Interviewer: The target is HicA, the toxin of a bacterial toxin-antitoxin pair: MKSRHRKTLEAIFRTPTSAAVVFSDIEALVIHLGGQVLEREGSRVRLVLGDVQWRCHRPPSGKEAKKYQVEEAREFLQRAGVEP

The starting binder is an antibody Fv, numbered sequentially along each chain: VH: DVQLQESGPSLVKPSQTLSLTCSVTGDSDDLAAYSWIRKFPGNRLEYMGFVAYGDRTYYNPSLKSRISITRDTSKNQYYLDLNSVTTEDTATYYCANANYDYWGQGTLVTVSA VL: DIVLTQSPATLSVTPGNSVSLSCRASQSVYKYLHWYQQKSHESPRLLIKYASTLESGIPSRFSGSGSGTDFTLSINSVETEDFGMYFCQQQESLPPTFGGGTKLEIK

Co-folded model of the target and the binder:
Amino acid sequence: MKSRHRKTLEAIFRTPTSAAVVFSDIEALVIHLGGQVLEREGSRVRLVLGDVQWRCHRPPSGKEAKKYQVEEAREFLQRAGVEP
Amino acid sequence: DVQLQESGPSLVKPSQTLSLTCSVTGDSDDLAAYSWIRKFPGNRLEYMGFVAYGDRTYYNPSLKSRISITRDTSKNQYYLDLNSVTTEDTATYYCANANYDYWGQGTLVTVSA
Amino acid sequence: DIVLTQSPATLSVTPGNSVSLSCRASQSVYKYLHWYQQKSHESPRLLIKYASTLESGIPSRFSGSGSGTDFTLSINSVETEDFGMYFCQQQESLPPTFGGGTKLEIK
């Protein structure tokens, strides 16, 4: 049985890019991997994993990430050495 | 639920390497990061470091090159090695998950001649 | 390293009364300040995360407030099981650091 975090990781890497990834699940995955989620001004957040950072805008609570954000999250994870 | 348990020697001589194991059971996965924290006599807590998915690590600079944290995901075990110990390394050692909502019960390690 | 200063070092209280514990950071940690309880011979227990979010399973008599450099843990109507050590921890910067603790004891 795959964990919620493993399902989120796989969903982020799915092609074609999913529109169904909830943004807060990306944040939870990053924390689970030993990273940080740092809130800044307004909706800005900075996700940190090792020495890799991703700056983005958090959508309203409970909303899915935009497809371009899922692609950016994928790239962020790849740069940090994390793949499914 | 996740359960963590520290194990290893309770007495280590100065200049030796302190080696501890954190055994993880329950609803864990191989993506999780695990940290080591120690509490000195006098109740001072010090974060030591973590190991995470992909064998990514972070070590507190205060421990410099003395520390190594590794894992064996097939055994779901996480290891702390602290080299060249002195009596000032006497402490209770804990492992914890990334969210710090699960901790082991801790193991007291005394460093003395 | 970010230094967290907790005060008072010891706080004596009669059960049923309310208390507040202080944690001050040497520089802003925004809301990335967490509170732990540790009773004798037990592991630390997470109480409050992100300055003010109550951890699941923690009684509602515990609450947290503050941001930046000044933080407060409040316990309304202290119960006998609340006596022990309380630590704050920042996670804004690596390495995470802990305060020196406040001992809550029976008056």
């Amino acid at each position: 049985m795959k964990s919620r975090h493993r399902k989120t990781l796989e969903a982020i890497f799915r092609t074609p890019t999913s529109a169904a990834v909830v943004f807060s699940d990306i944040e939870a995955l990053v924390i689970h991997l030993g990273g940080q989620v740092l809130e800044r001004e307004g909706s800005r957040v900075r996700l940190v994993l090792g020495d890799v950072q991703w700056r983005c805008h958090r959508p309203p609570s409970g909303k899915e990430a935009k497809k371009y954000q899922v692609e950016e999250a994928r790239e962020f994870l790849q740069r940090a050495g994390v793949e499914p | 639920d996740v359960q963590l348990q520290e194990s290893g020697p309770s007495l280590v001589k100065p200049s030796q390497t302190l080696s501890l194991t954190c055994s993880v059971t329950g609803d864990s996965d191989d993506l999780a990061a695990y940290s080591w924290i120690r509490k000195f006599p006098g109740n001072r807590l010090e974060y030591m470091g973590f190991v995470a998915y992909g064998d990514r690590t972070y070590y507190n600079p205060s421990l410099k090159s003395r520390i190594s944290i590794t894992r064996d995901t097939s055994k779901n075990q996480y290891y702390l090695d602290l080299n060249s110990v002195t009596t000032e390394d006497t402490a209770t050692y804990y492992c914890a998950n990334a969210n710090y909502d699960y901790w082991g019960q801790g193991t007291l390690v005394t460093v003395s001649a | 390293d970010i230094v967290l200063t907790q005060s008072p070092a010891t706080l004596s209280v009669t059960p049923g009364n309310s208390v507040s514990l202080s944690c001050r950071a040497s520089q802003s940690v925004y809301k990335y300040l967490h509170w732990y309880q540790q009773k004798s011979h037990e592991s630390p227990r997470l109480l409050i995360k992100y300055a003010s979010t109550l951890e699941s399973g923690i009684p509602s008599r515990f609450s947290g407030s503050g941001s930046g450099t000044d933080f407060t843990l409040s316990i309304n109507s202290v119960e006998t099981e609340d006596f022990g050590m309380y630590f704050c921890q920042q996670q804004e910067s690596l390495p995470p650091t802990f305060g020196g603790g406040t001992k809550l004891e029976i008056k």

How does it sit?

Designer: All structures and binding effects here are computed, not measured. Heavy-chain CDR1 lies against the target's helices: its Asp29 hydrogen-bonds to target Ser3 and His32, its Asp30 pairs with target Arg6, and its Leu31 nestles among target His5, Arg6, Leu9 and Leu33. Heavy-chain Tyr53 and Arg56 bond to the target's backbone, while the light chain follows the target strand from Gln36 to Arg40. This is our template until a variant betters it.

Interviewer: Is heavy-chain Leu31Val/Ala32Gly/Ala52Trp with light-chain Glu92Tyr predicted to bind more strongly?

Designer: No, it appears to bind far more weakly. The changes trim side chains lying against the target's helices, add bulk beside target Leu33 and remove the charge paired with target Arg40. No reliable pose emerges, so the cause stays open.

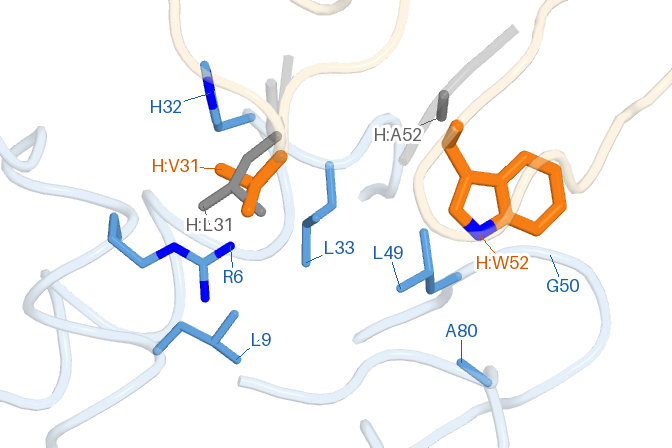
Heavy-chain Leu31Val/Ala52Trp near target Arg6, Leu9 and Leu33, with old side chains gray, new ones orange and target residues blue. These views use one predicted model apiece and draw its polar contacts as dashes; some don't hold up in repeat predictions, and the text doesn't count them.

Interviewer: Is heavy-chain Asp29Gly/Leu31Phe a predicted gain, loss or neutral for binding?

Designer: A large loss, with the binder's placement uncertain. Glycine has no side chain to bond with target Ser3 and His32, and phenylalanine may be too bulky for the leucine's niche.

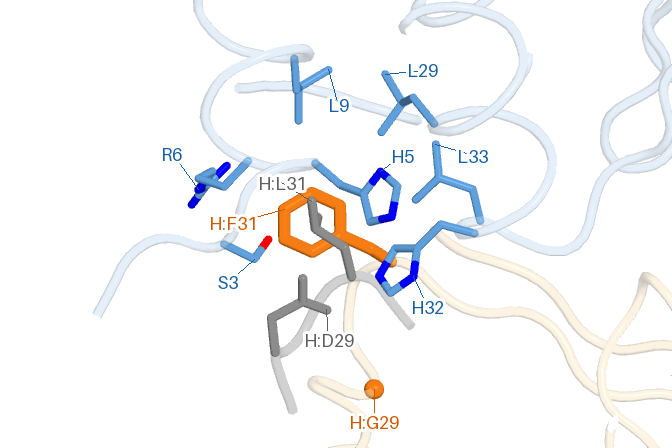
Heavy-chain Asp29Gly/Leu31Phe near target Ser3, Leu9 and His32.

Interviewer: Would heavy-chain Leu31Ser/Ala33Leu with light-chain Tyr32Leu/Leu94Asp leave this binder worse at holding the target, or better?

Designer: Much worse, as modelled, and the new contacts can't be trusted. Serine gives up a hydrophobic side chain at the target's helices, while the light chain loses the tyrosine that rests on target Leu38 and bonds to the backbone of target Glu39. Both chains may lose their grip.

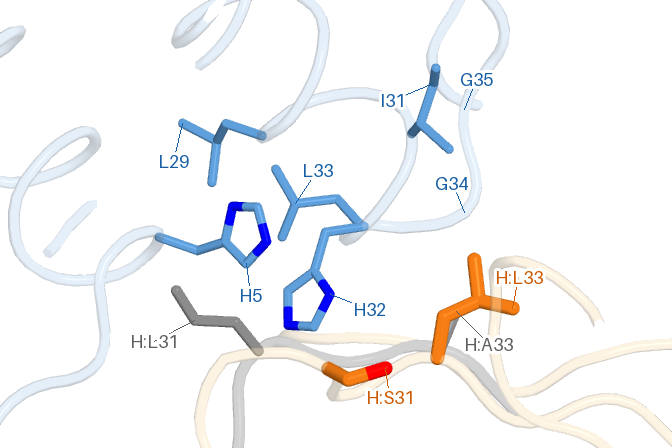
Heavy-chain Leu31Ser/Ala33Leu, overlaid on the template's pose, near target His5, His32 and Leu33.

Interviewer: Is heavy-chain Tyr58Asp/Ala98Gly with light-chain Leu94Gln/Pro95Arg expected to be a better binder than the template?

Designer: Yes, it's the better binder in the prediction, and becomes the template. Light-chain Leu94 only grazes target Gln36; glutamine settles against target Gln36 and Val48 and bonds to the backbone of target Gly50. Light-chain Ser93 also gains a backbone bond to target Gln36.

Heavy-chain Gly98 gives up alanine's contact with target His32, but its neighbour Asn99 now meets target Ile31. The other two changed residues make no lasting contact. The glutamine is a plausible contributor, though this step doesn't isolate it.

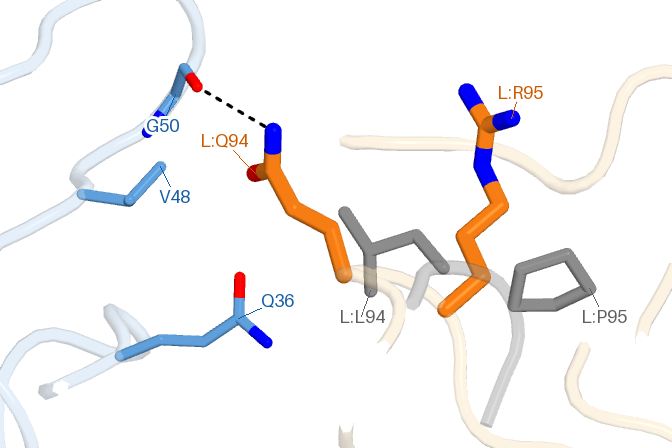
Light-chain Leu94Gln/Pro95Arg with target Gln36, Val48 and Gly50.

Interviewer: Does heavy-chain Asp30Trp/Ala52Thr/Arg56Ile with light-chain Glu92Val improve the fit?

Designer: No, predicted binding worsens sharply, leaving no dependable pose. Tryptophan cannot keep the salt bridge to target Arg6, nor isoleucine the side-chain bond to the backbone of target Leu33. Hydrophobic replacements may leave those polar groups without partners.

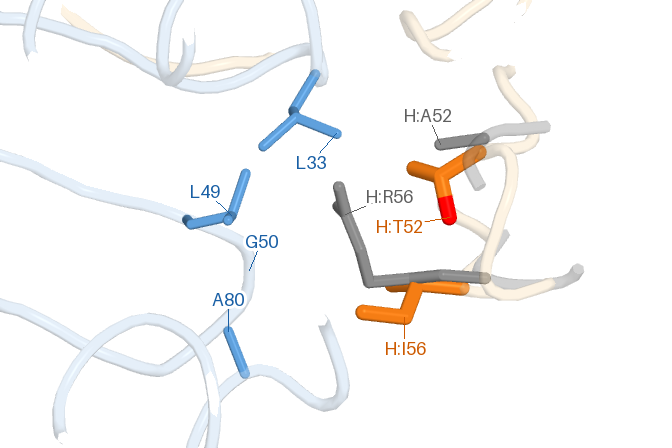
Heavy-chain Ala52Thr/Arg56Ile, overlaid on the template's pose, near target Leu33 and Leu49.

Interviewer: Judge heavy-chain Asp30Ser/Leu31Thr: does computed binding drop?

Designer: Yes, steeply. Serine loses the salt bridge to target Arg6, and threonine only brushes the helical surface that leucine fills. This patch seems to want charge beside hydrophobic reach, though the two effects can't be separated.

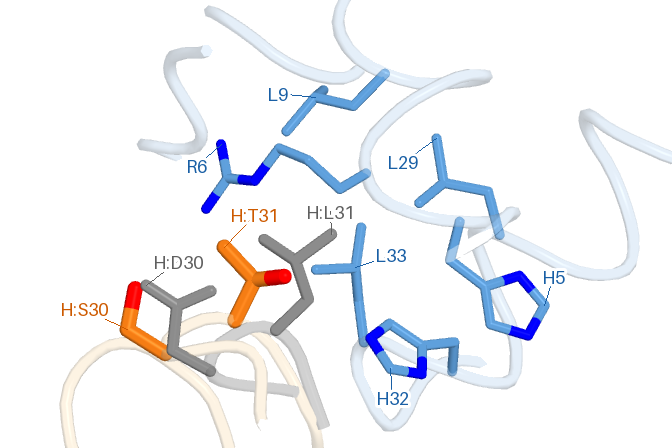
Heavy-chain Asp30Ser/Leu31Thr near target His5, Arg6 and Leu9.

Interviewer: Is heavy-chain Leu31Tyr/Phe50Trp/Arg56Thr/Asn99Asp predicted to bind more strongly?

Designer: No, far more weakly, and it can't be placed with confidence. Larger rings may crowd the interface, threonine probably can't reach the backbone of target Leu33, and aspartate brings charge toward hydrophobic target Ile31.

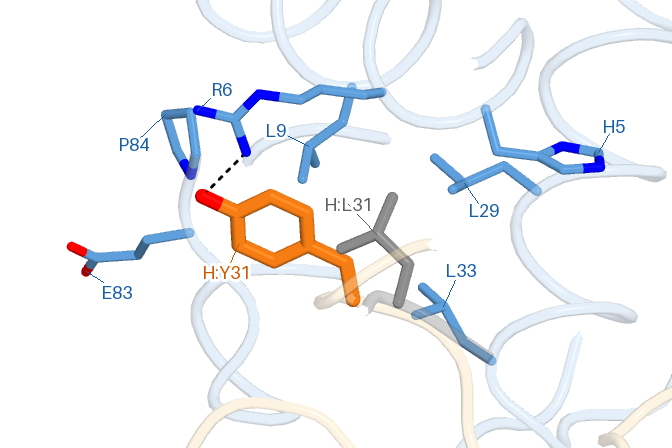
Heavy-chain Leu31Tyr near target Arg6, Leu9 and Leu33.

Interviewer: How would you label heavy-chain Ala32Asn/Phe50Leu/Tyr53Lys with light-chain Ser93Arg: gain, loss or neutral?

Designer: A large predicted loss. Asparagine adds a hydrogen bond to target His32, but lysine abandons tyrosine's contacts with target Val82 and Glu83. Light-chain positions 93 and 94 also lose their bonds to target Gln36 and Gly50, respectively. The new bond apparently can't compensate.

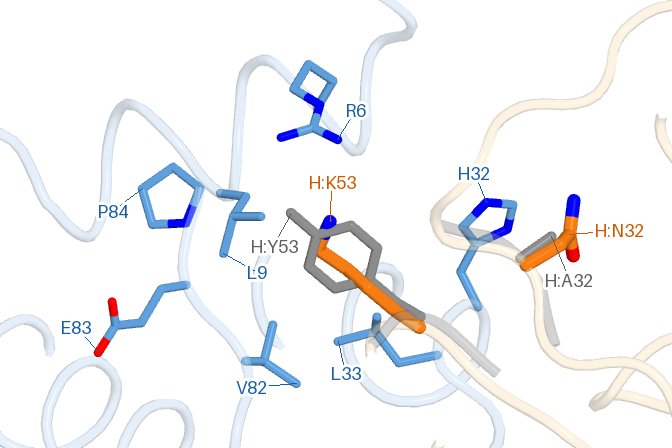
Heavy-chain Ala32Asn/Tyr53Lys near target His32, Val82 and Glu83.

Interviewer: Would heavy-chain Tyr53Arg alone give a worse binder or a better one?

Designer: Worse, by the prediction. Arginine keeps the bond to the backbone of target Glu83, but loses the ring's packing on target Val82 and puts positive charge near target Arg6. Farther off, light-chain Lys31 loses its salt bridge to target Glu39. A hydrogen-bond donor alone seems a poor substitute for an uncharged ring that also packs.

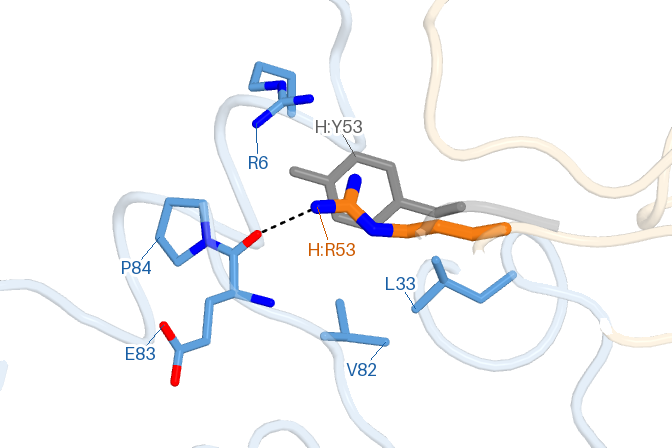
Heavy-chain Tyr53Arg near target Arg6, Val82 and Glu83.

Interviewer: Is the heavy-chain Asn99Pro version a better binder than the template?

Designer: Yes, it's predicted to be better, and the change is kept. Both residues lie against target Ile31, and heavy-chain Tyr53 regains a contact with target Leu33 that the starting design has. Proline's nonpolar ring may suit isoleucine better, or it may stiffen the loop; the contacts don't settle which.

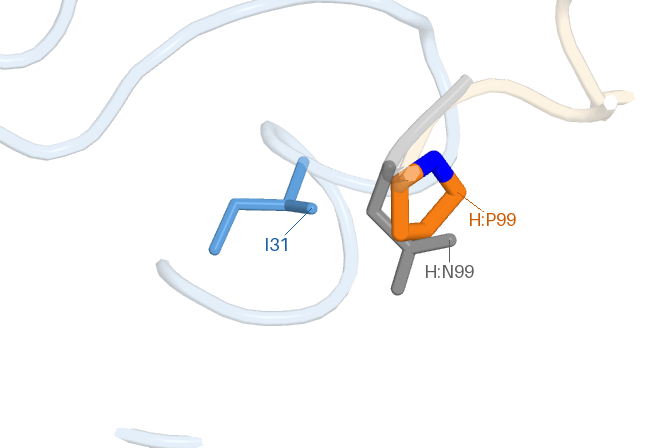
Heavy-chain Asn99Pro beside target Ile31.

Interviewer: Does heavy-chain Ala52Ser/Gly54Lys improve complementarity?

Designer: Yes, modelled binding improves, and both changes join the template. Alanine merely skims target Leu33, whereas serine bonds to its backbone with little added bulk. Lysine, unlike glycine, reaches lightly toward target Gly81, Glu83 and Pro84, where the glutamate may attract it. Either change could be responsible.

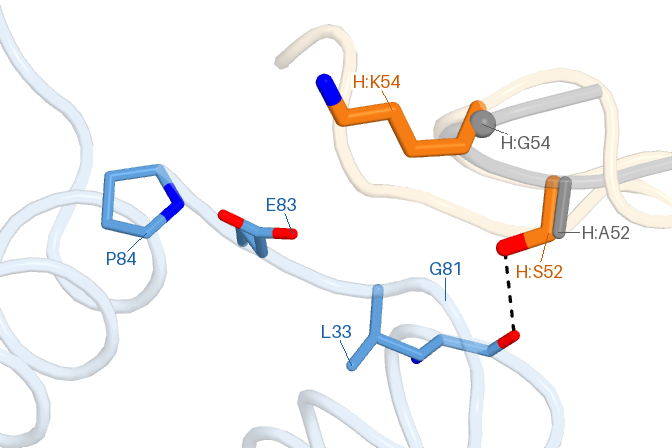
Heavy-chain Ala52Ser/Gly54Lys near target Leu33, Gly81, Glu83 and Pro84.

Interviewer: With heavy-chain Ala32Leu/Arg56Leu and light-chain Glu92Asn/Gln94Val, does binding drop?

Designer: Yes, it's predicted to drop a long way. The leucines find packing on target Leu33 and Leu49, and asparagine bonds to the backbone of target Glu39. However, the old residues' bonds to the backbones of target Leu33 and Gly50 disappear, as does the salt bridge to target Arg40. Heavy-chain Asp29 loses its hydrogen bonds too. Extra packing seems unable to replace that polar network.

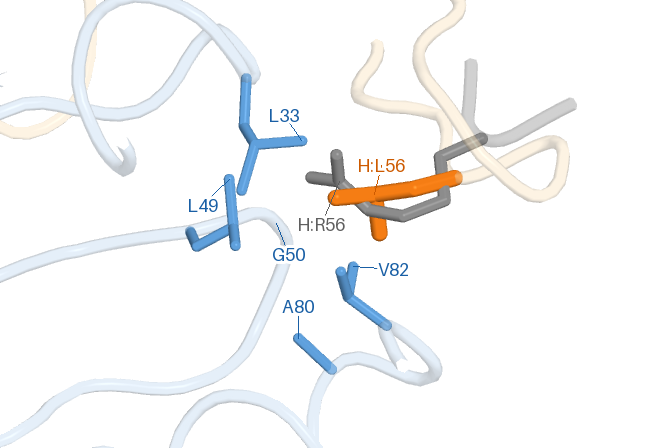
Heavy-chain Arg56Leu near target Leu33 and Leu49.

Interviewer: Is heavy-chain Ser52Asn/Gly98Arg with light-chain Tyr30Trp/Ser93Ala expected to bind more strongly?

Designer: No, it appears far weaker, with no trustworthy arrangement to inspect. Arginine may not fit where glycine sits near target Ile31, and asparagine may not reproduce serine's bond to target Leu33. The light-chain changes could also disturb contacts with target Arg40 and Gln36.

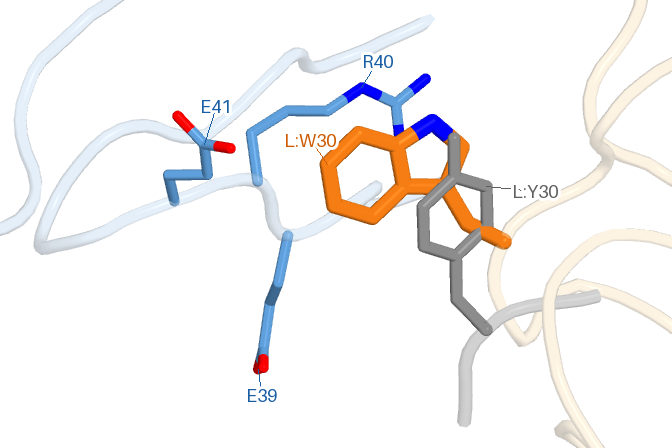
Light-chain Tyr30Trp near target Glu39, Arg40 and Glu41.

Interviewer: Gain, loss or neutral for heavy-chain Ser52Gly with light-chain Gln94Leu?

Designer: A large loss in computed binding. Glycine drops the bond to the backbone of target Leu33, and leucine loses both the bond to target Gly50 and close packing on target Gln36 and Val48. This supports a role for the polar side chains, without telling us which matters more.

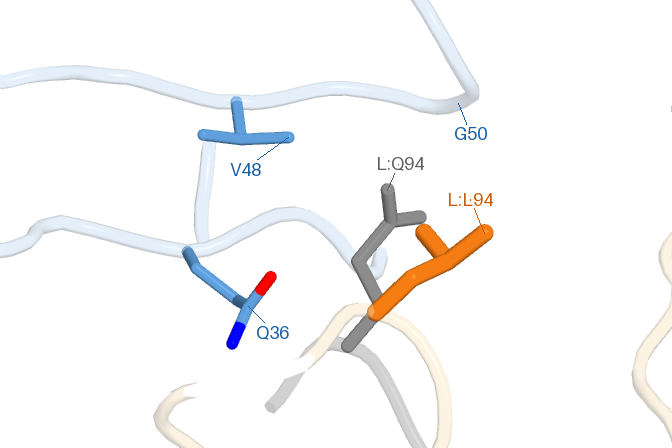
Light-chain Gln94Leu near target Gln36, Val48 and Gly50.

Interviewer: Would heavy-chain Arg56Ala make this a better or worse binder?

Designer: Far worse, as modelled. Alanine can't reach the backbone of target Leu33, and heavy-chain Tyr53 loses a hydrogen bond it makes to target Arg6 in the template. This change stands alone, so it points to the arginine's length and hydrogen bonding. The variants carrying isoleucine, threonine or leucine here fit that reading.

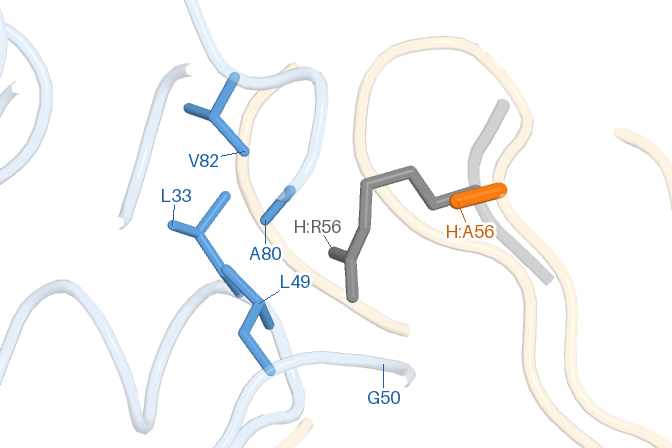
Heavy-chain Arg56Ala near target Leu33, Leu49 and Val82.

Interviewer: Which design comes out best overall?

Designer: The one carrying heavy-chain Ala52Ser/Gly54Lys/Tyr58Asp/Ala98Gly/Asn99Pro and light-chain Leu94Gln/Pro95Arg. It is predicted to bind far better than the start, with a confidently modelled interface.

Its sequence is: VH: DVQLQESGPSLVKPSQTLSLTCSVTGDSDDLAAYSWIRKFPGNRLEYMGFVSYKDRTDYNPSLKSRISITRDTSKNQYYLDLNSVTTEDTATYYCANGPYDYWGQGTLVTVSA VL: DIVLTQSPATLSVTPGNSVSLSCRASQSVYKYLHWYQQKSHESPRLLIKYASTLESGIPSRFSGSGSGTDFTLSINSVETEDFGMYFCQQQESQRPTFGGGTKLEIK

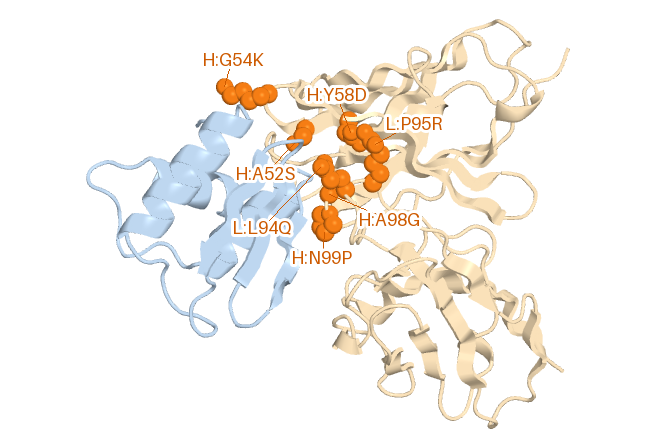
The whole final complex, with the target pale blue, the binder pale orange and side chains that differ from the start as orange spheres.

Interviewer: What does this target want from a binder?

Designer: The predictions favor side chains that hydrogen-bond to its exposed backbone: small heavy-chain Ser52 and long heavy-chain Arg56 at target Leu33, aromatic heavy-chain Tyr53 at target Glu83, and the amide of light-chain Gln94 at target Gly50. They also favor compact heavy-chain Pro99 against target Ile31. Single changes support the arginine, tyrosine and proline; the rest is inferred from combinations and contacts.

At the target's helices, the favored arrangement is acidic heavy-chain Asp29 and Asp30 beside a medium-sized hydrophobe, heavy-chain Leu31. Every variant replacing that leucine fares far worse, though always with other changes present. Along the target's strand, light-chain Tyr30 and Tyr32 supply packing, light-chain Lys31 and Glu92 pair with target Glu39 and Arg40, and the backbone of light-chain residues 91 to 93 holds target Gln36.

The predictions argue against putting positive charge close to target Arg6, resizing heavy-chain Leu31, or trading the backbone-binding polar side chains for hydrophobic ones.